# Designing a nanobody against a Lachnospiraceae plasmid stabilization protein

Target, a plasmid stabilization protein from Lachnospiraceae: MEIVYSKQAVKDLKSIQKQEAIKIMEQIAKLPLGDVKALQGSEGQRYRLRVGRYRALFYYLENDIIIYKVAPRSKIYKGDYL

Starting nanobody, numbered sequentially along the chain: QVQLVESGGGLVQAGGSLRLSCAASRRTDDLNVMAWFRQAPGKEREFVAKIESVGDSTTYGDSVKGRFTISRDNAEYLVYLQMDSLKPEDTAVYYCAARTFITSSVRPETYEYWGQGTQVTVSS

Computed backbone of the complex, before any changes:
């Protein structure tokens, strides 16, 4: 099992304050452990990891975890599950 | 294309220290992971350390953790490997590697660019 960041997820993390981005990546590295919840949507099963005020959105592809968005809770929308 | 050039290898006594450098032929914002690998004669290429552009996050192989330190000079697109408390089993060719994507993988197959290597020899 490996963790892969999409281009958008890397861009998201670079826009976050360095100390916060480090904490987020440390918690992502512990996946599937952590404050994880399944998200309801029409696309394949999506999940979010909570890290303070931030959420990391992810799904499984085969045996890998794909991080595709990192944003504050207020910026997570239904379209993010597509 | 990006060319990686290692330097700083040589002969050192056990217990000594050595610092390797890796320079990219040109700077690019797309190199999000820089890493060191090593290969001893007759063995597979082994992950040593990596540093990621986001937060300068570092990861070490178990055999070098606590003795080696990877770091980056943000102004000069240089990556260093400080090797302390060297042992004869650290003897290998050390390779600098880079890739554009961030993943937890330490497998050599995930790296897009490779240096030609620098020899490190640790004598008893």
């Amino acid at each position: 099992m490996e963790i892969v960041y999409s281009k958008q997820a890397v861009k998201d993390l670079k826009s976050i304050q360095k100390q916060e981005a480090i904490k987020i990546m440390e918690q992502i590295a512990k996946l599937p452990l952590g404050d994880v919840k399944a998200l309801q949507g029409s696309e394949g099963q999506r999940y979010r990891l909570r890290v303070g005020r931030y959420r990391a959105l992810f799904y499984y592809l085969e045996n890998d975890i794909i991080i595709y968005k990192v944003a504050p809770r207020s910026k997570i929308y239904k379209g993010d599950y597509l | 294309q990006v060319q990686l050039v290692e330097s700083g290898g040589g002969l050192v006594q056990a217990g000594g220290s050595l610092r390797l450098s890796c320079a990219a032929s040109r700077r690019t914002d797309d190199l999000n992971v820089m890493a060191w690998f090593r290969q001893a004669p007759g063995k597979e290429r082994e992950f040593v350390a990596k540093i990621e552009s986001v937060g300068d996050s570092t990861t070490y192989g178990d055999s070098v953790k606590g003795r080696f330190t990877i770091s980056r000079d943000n102004a000069e697109y240089l990556v260093y490997l400080q090797m302390d408390s060297l042992k004869p089993e650290d003897t290998a060719v050390y390779y600098c590697a880079a890739r554009t994507f961030i993943t937890s993988s330490v497998r050599p197959e995930t790296y897009e660019y490779w240096g030609q290597g620098t020899q490190v020899t640790v004598s008893s």

All structures and binding effects here are computed by a model rather than measured.

## Valine 54 to lysine

Problem: The binder's Val54, in CDR2, rests against the target's Leu13, Lys14 and Met25. Can lysine take its place?

Solution: The substitution is predicted to impair binding, so the starting design remains the current lead. The mutant has no reliable pose, but a positive charge probably suits neither this largely hydrophobic patch nor the neighboring Lys14.

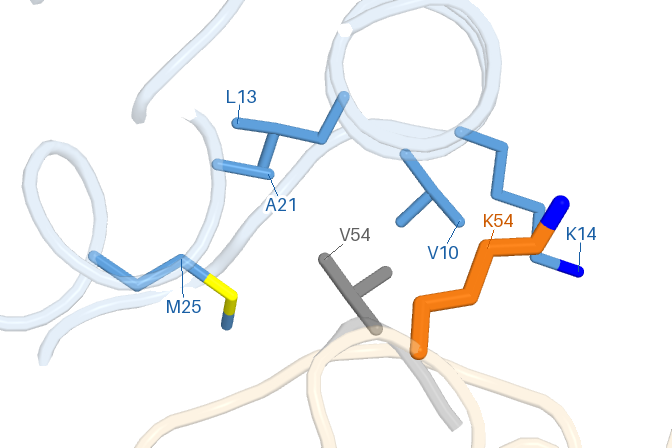
Valine 54 to lysine, laid onto the earlier pose near target Leu13, Lys14 and Met25, with the old side chain gray, the new one orange and target residues blue. Each close-up shows one of several predicted models, with close polar atoms joined by dashes; the text counts only contacts that most of the models share.

## Serine 105 to phenylalanine

Problem: In CDR3, Ser105 lies against the target's Glu2 and hydrogen-bonds to it. What does an aromatic ring do here?

Solution: This mutant underperforms in silico and is dropped. Its placement is uncertain, though phenylalanine lacks the hydroxyl that likely makes serine a good partner for a carboxylate.

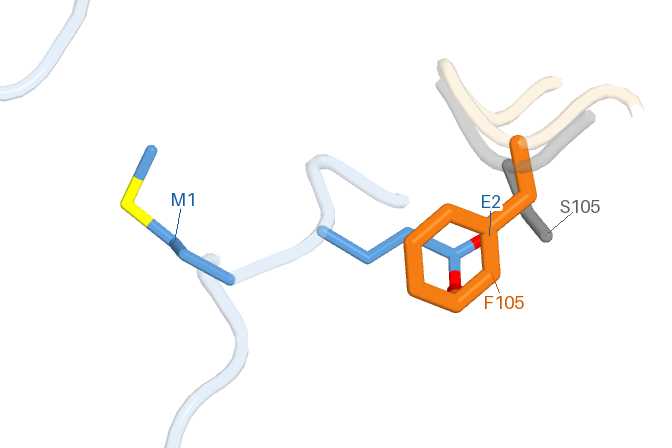
Serine 105 to phenylalanine, beside target Met1 and Glu2.

## Asparagine 32 to arginine, glycine 55 to glutamate, serine 104 to arginine

Problem: Asn32 in CDR1 hydrogen-bonds to target Lys14, and Gly55 in CDR2 grazes target Lys18 and Ile22. Ser104 in CDR3 packs against target Ile3 and hydrogen-bonds to its backbone. How do three charged replacements fare?

Solution: The combination is computed to be unfavorable and is discarded. No dependable pose emerges. Arg32 might repel Lys14, or Arg104 might crowd the target's strand, but the effects cannot be separated.

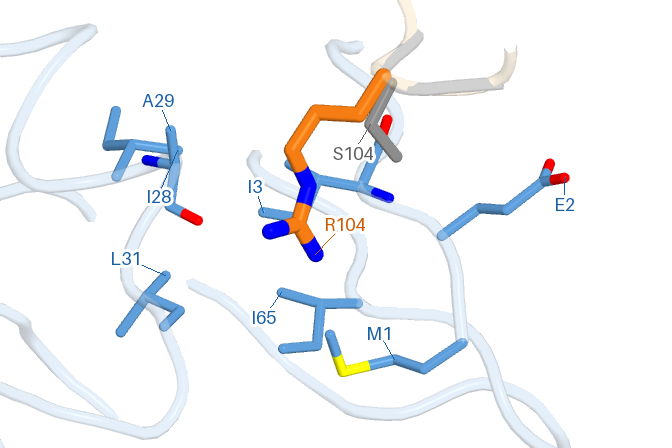
Serine 104 to arginine, laid onto the earlier pose near target Glu2, Ile3 and Ala29.

## Asparagine 32 to methionine, glycine 55 to aspartate, aspartate 56 to glutamate

Problem: Asn32 bonds to target Lys14, Gly55 sits at the edge of the interface, and Asp56 in CDR2 forms a salt bridge with target Lys18. What follows from changing all three?

Solution: The substitutions are expected to reduce affinity, and the current lead stays. The model cannot place this mutant with confidence. Losing the polar amide of Asn32 is one possible cause among several.

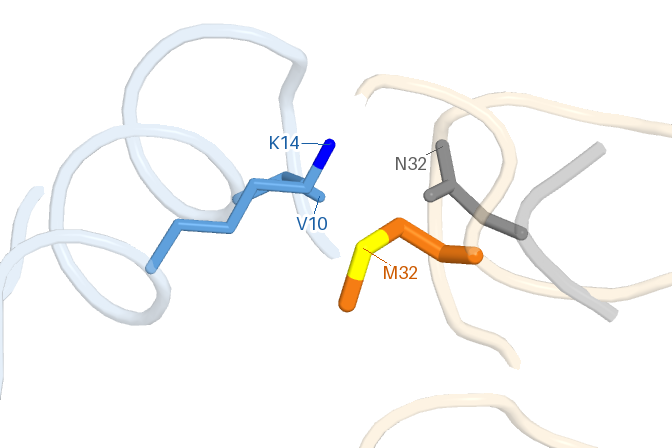
Asparagine 32 to methionine, near target Val10 and Lys14.

## Serine 57 to phenylalanine, threonine 103 to isoleucine

Problem: Ser57 in CDR2 has no stable target contact. Thr103 in CDR3 touches target Val4 and hydrogen-bonds to the backbone of target Ile3. What happens when both become hydrophobic?

Solution: The pair outperforms in silico and becomes the current lead. Phe57 reaches the target's helical Met25 and Glu26, while Ile103 keeps the Val4 contact but loses the hydrogen bond. Ser104 gains a bond to target Glu2, which Ser105 now holds through a backbone hydrogen bond instead. The added helix packing plausibly helps, although neither substitution is tested alone.

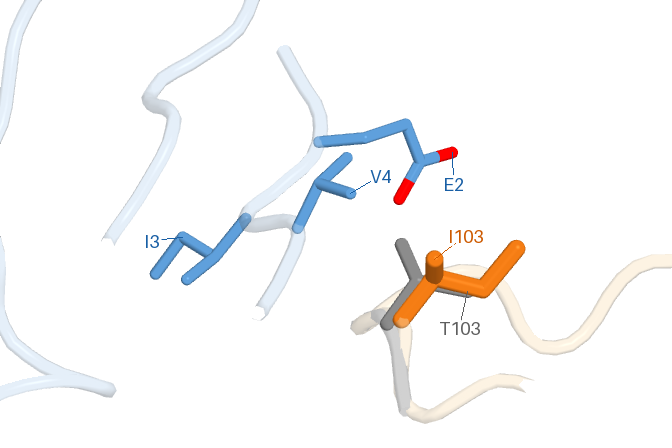
Threonine 103 to isoleucine, beside target Glu2, Ile3 and Val4.

## Serine 53 to tyrosine, valine 54 to phenylalanine, glycine 55 to aspartate

Problem: Val54 packs against target Leu13, Lys14 and Met25. Its CDR2 neighbors only brush the target, Ser53 at Lys14 and Gly55 at Lys18 and Ile22. How does the loop respond to larger side chains?

Solution: Binding is predicted to be severely impaired, and the mutant is rejected. Without a trustworthy pose, crowding against the target's helices is only a guess.

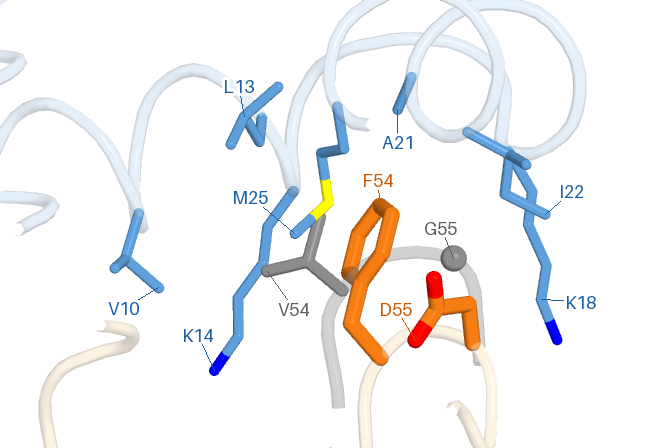
Valine 54 to phenylalanine and glycine 55 to aspartate, near target Leu13, Lys14, Lys18, Ile22 and Met25.

## Tyrosine 111 to phenylalanine

Problem: Tyr111 in CDR3 makes no lasting contact with the target. Does its hydroxyl matter?

Solution: The substitution is computed to be about neutral and is not kept. Phe111 also stays clear of the target, which likely explains the indifference.

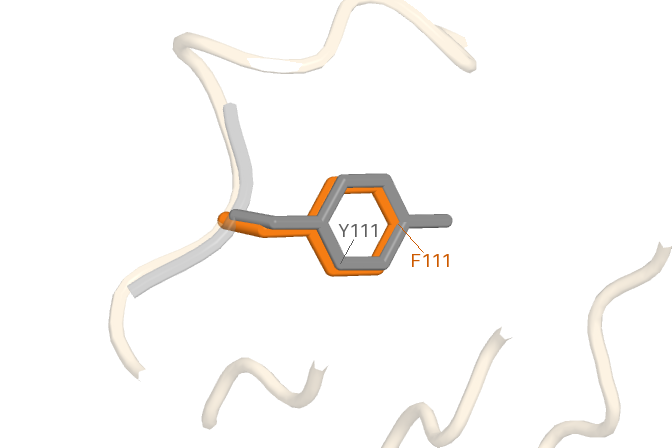
Tyrosine 111 to phenylalanine, with no target residue close enough to draw.

## Phenylalanine 57 to methionine

Problem: Phe57 lies on target Met25 and Glu26. How does a flexible hydrophobic chain compare with the ring?

Solution: Methionine is expected to enhance affinity and joins the current lead. Met57 packs against target Ile22 and Met25, while Ser104 loses its packing on target Ile3. Trading a charged neighbor for a nonpolar one may help, at least in this version of the binder.

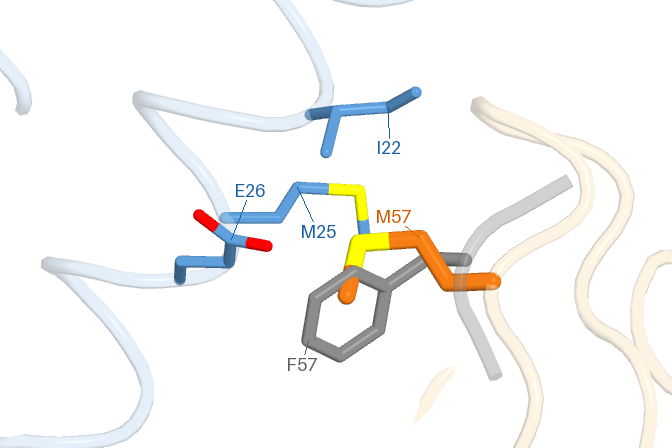
Phenylalanine 57 to methionine, beside target Ile22, Met25 and Glu26.

## Asparagine 32 to lysine

Problem: Asn32 hydrogen-bonds to target Lys14. What if this CDR1 residue alone becomes lysine?

Solution: The mutant underperforms by a wide margin in silico, so Asn32 stays. No convincing pose is found. Lysine cannot accept a hydrogen bond from Lys14 and would repel it. The earlier arginine and methionine mutants also gave up the amide oxygen, a likely acceptor.

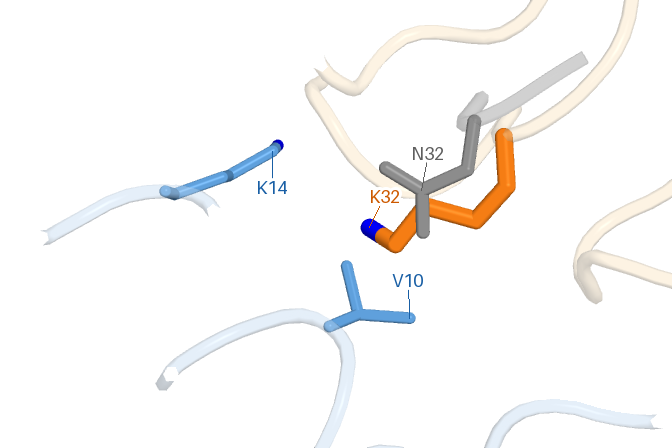
Asparagine 32 to lysine, near target Val10 and Lys14.

## Serine 104 to valine

Problem: Ser104 hydrogen-bonds to target Glu2 and to the backbone of target Ile3, with which its own backbone also pairs. Can valine do this job?

Solution: Valine is computed to be unfavorable and is set aside. It preserves the backbone pairing and packs against target Ile3 and Ala29, but the other hydrogen bonds vanish. So do the Asp56 salt bridge, the Met57 contact with target Ile22 and the Ser105 backbone bond to target Glu2. The hydroxyl seems to be worth more than the extra packing.

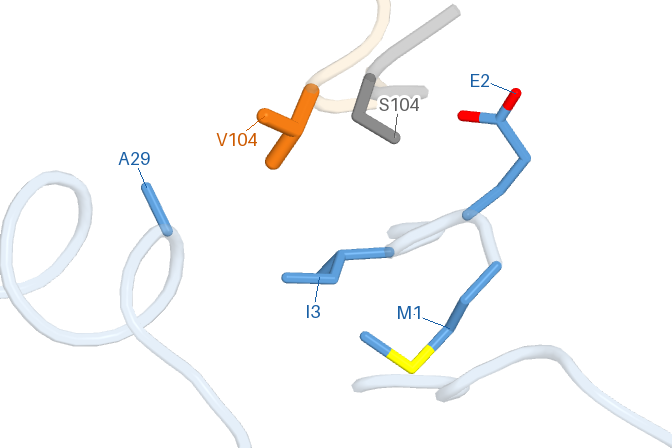
Serine 104 to valine, beside target Glu2, Ile3 and Ala29.

## Glycine 55 to glutamate, isoleucine 103 to methionine

Problem: Gly55 just reaches target Lys18 and Ile22, and Ile103 rests on target Val4. What do longer side chains bring?

Solution: Together they are expected to reduce affinity sharply, and neither is kept. Glu55 packs against Lys18 and Ile22, Met103 touches target Glu2 as well as Val4, and Ser53 gains a hydrogen bond to target Lys14. However, Asp56 loses its salt bridge to Lys18. Glu55 may disturb that pairing, though Met103 could share the blame.

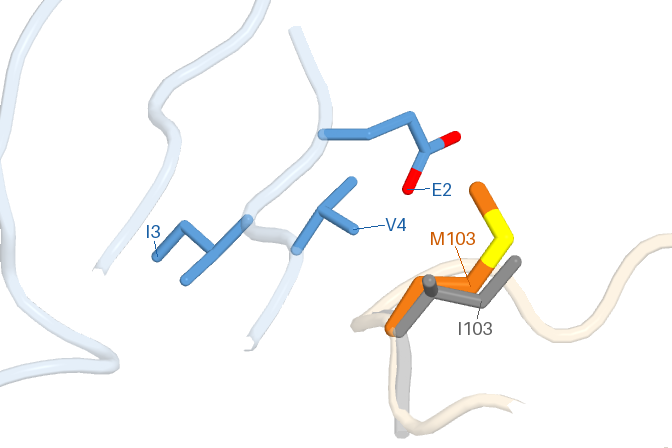
Isoleucine 103 to methionine, beside target Glu2, Ile3 and Val4.

## Aspartate 56 to glutamate

Problem: Asp56 pairs with the positive charge of target Lys18. Does the length of the acid matter?

Solution: Glutamate is predicted to impair binding, so the current lead keeps aspartate. The salt bridge survives, and the contacts do not explain the decline. A longer, more flexible chain may cost more to hold in place.

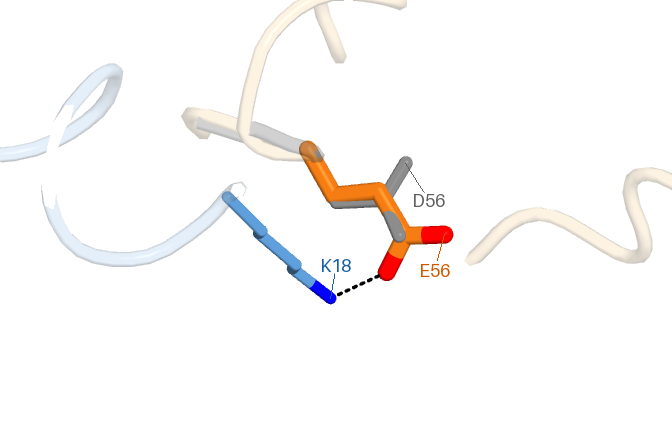
Aspartate 56 to glutamate, beside target Lys18.

## Isoleucine 103 to serine

Problem: Ile103 packs against Val4 on the target's strand. How does a small polar residue fare there?

Solution: Serine outperforms isoleucine in silico, giving a new current lead. Ser103 still touches Val4. Ser105 regains its original hydrogen bond and packing with target Glu2, replacing the bonds from Ser104 and the backbone bond at Ser105. A smaller residue perhaps lets the loop settle better along the strand.

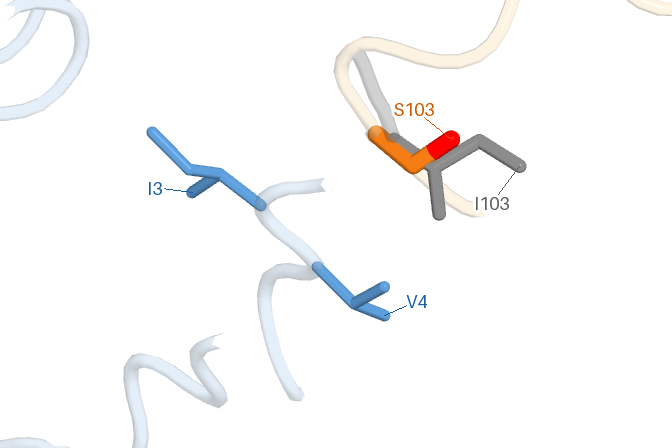
Isoleucine 103 to serine, beside target Ile3 and Val4.

## Serine 104 to threonine

Problem: Ser104 now holds the backbone of target Ile3 through both its main chain and its side chain. What does an added methyl group do?

Solution: The substitution is predicted to improve binding and is carried forward. Thr104 keeps those hydrogen bonds and packs against Ile3, and Ser103 gains a bond to the Ile3 backbone. Threonine appears to offer valine's packing without sacrificing the hydroxyl.

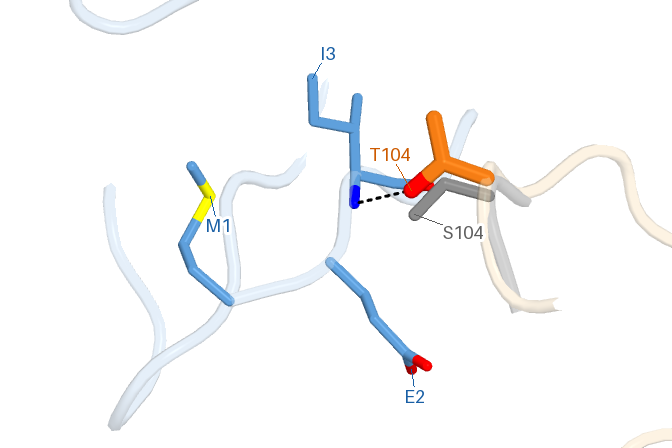
Serine 104 to threonine, beside target Met1, Glu2 and Ile3.

## Serine 53 to histidine, threonine 104 to alanine, serine 105 to asparagine

Problem: Ser53 lightly touches target Lys14. Thr104 and Ser105 pack against and hydrogen-bond to target Ile3 and Glu2, respectively. What results from replacing all three?

Solution: This mutant is computed to be highly unfavorable and goes no further. Its pose is unresolved. Removing the hydroxyls along the strand is a plausible cause, but His53 may also contribute.

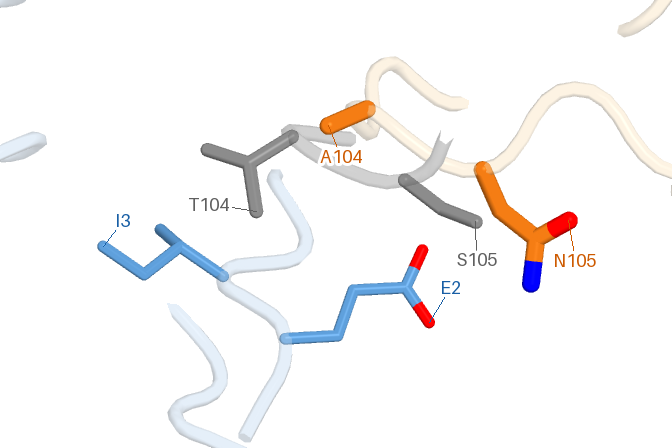
Threonine 104 to alanine and serine 105 to asparagine, near target Glu2 and Ile3.

## Methionine 57 to phenylalanine, glutamate 109 to serine

Problem: Met57 sits on target Ile22 and Met25, while Glu109 in CDR3 has no steady partner on the target. How do the two substitutions work together?

Solution: The pair underperforms in silico, leaving the current lead unchanged. Phe57 touches target Ile22, Met25 and Glu26, and Ser109 makes no stable contact. The wider packing does not explain the result, which echoes the earlier preference for methionine but could also involve Ser109.

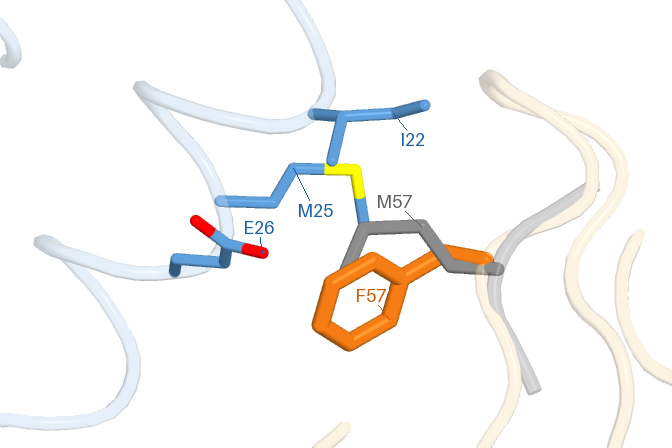
Methionine 57 to phenylalanine, beside target Ile22, Met25 and Glu26.

## Tyrosine 111 to phenylalanine, revisited

Problem: Tyr111 still has no stable target contact. Does its hydroxyl matter now that positions 57, 103 and 104 have changed?

Solution: Predicted binding is essentially unchanged, and tyrosine stays. Phe111 again makes no steady contact.

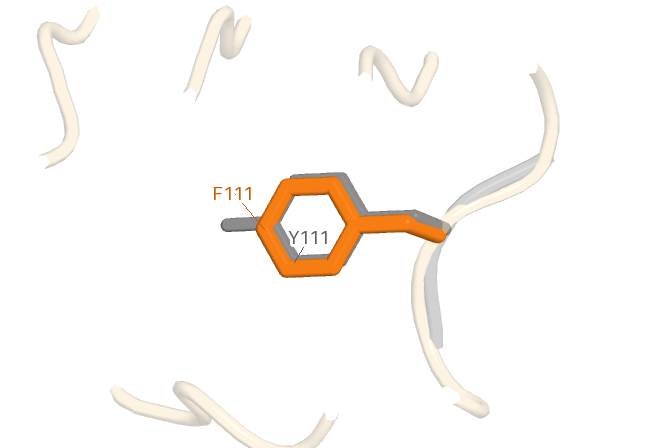
Tyrosine 111 to phenylalanine, with no target residue near enough to show.

## Valine 33 to threonine, methionine 57 to phenylalanine, glutamate 109 to serine

Problem: Met57 packs against target Ile22 and Met25, whereas neither Val33 in CDR1 nor Glu109 steadily touches the target. What happens when threonine 33 accompanies phenylalanine 57 and serine 109?

Solution: The trio is expected to enhance affinity and becomes the current lead. Phe57 covers target Ile22, Met25 and Glu26, and the binder's Glu52 newly packs against Met25. Only Thr33 distinguishes this mutant from the pair that underperformed, so it makes the difference in this setting. Like Ser109, it has no stable target contact, so it may act indirectly by adjusting CDR2.

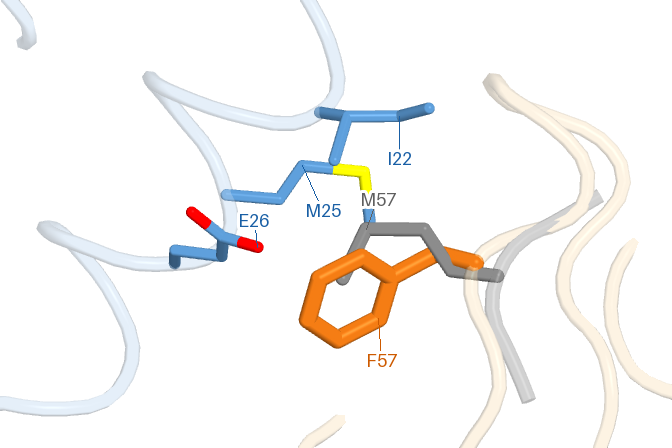
Methionine 57 to phenylalanine, with target Ile22, Met25 and Glu26.

## The final design

The last mutant is the best overall, with a confidently modelled interface and far better predicted binding than the start. It carries valine 33 to threonine, serine 57 to phenylalanine, threonine 103 to serine, serine 104 to threonine and glutamate 109 to serine.

Final sequence: QVQLVESGGGLVQAGGSLRLSCAASRRTDDLNTMAWFRQAPGKEREFVAKIESVGDFTTYGDSVKGRFTISRDNAEYLVYLQMDSLKPEDTAVYYCAARTFISTSVRPSTYEYWGQGTQVTVSS

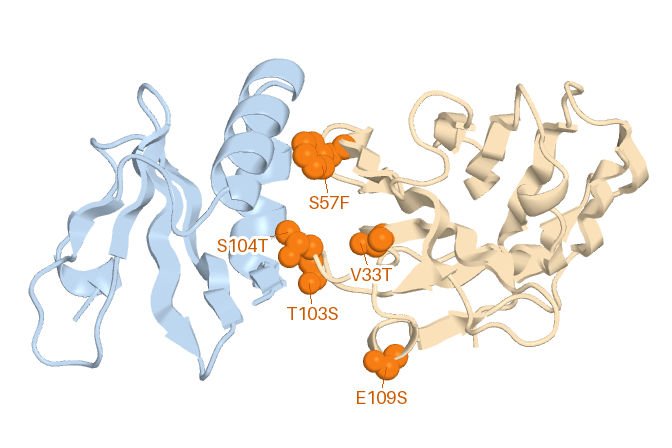
The whole final complex, with the target pale blue, the binder pale orange and side chains that differ from the start as orange spheres.

## What this target wants from a binder

Along the target's strand, the predictions favor backbone pairing supported by small hydroxyl-bearing side chains. The binder's Ile102 pairs with target Tyr5 and packs against it and Val10. Ser103 and Thr104 bond to the backbone of target Ile3, while Ser105 and Arg107 hold target Glu2. Ile102 and Arg107 were never varied, so their importance rests on modelled contacts alone.

On the target's helices, the predictions favor a compact hydrophobic Val54 against Leu13, Lys14 and Met25, a neutral Asn32 facing Lys14, and a short acidic Asp56 at Lys18. Position 57 suits a larger hydrophobic residue over Ile22 and Met25: methionine, or phenylalanine accompanied by Thr33 and Ser109.

The predictions disfavor lysine at binder positions 32 and 54, a longer acid at 56, and losing the hydroxyl at 104 or 105. Enlarging Ser53 or putting an acid at Gly55 also fares poorly, though only combinations were tested.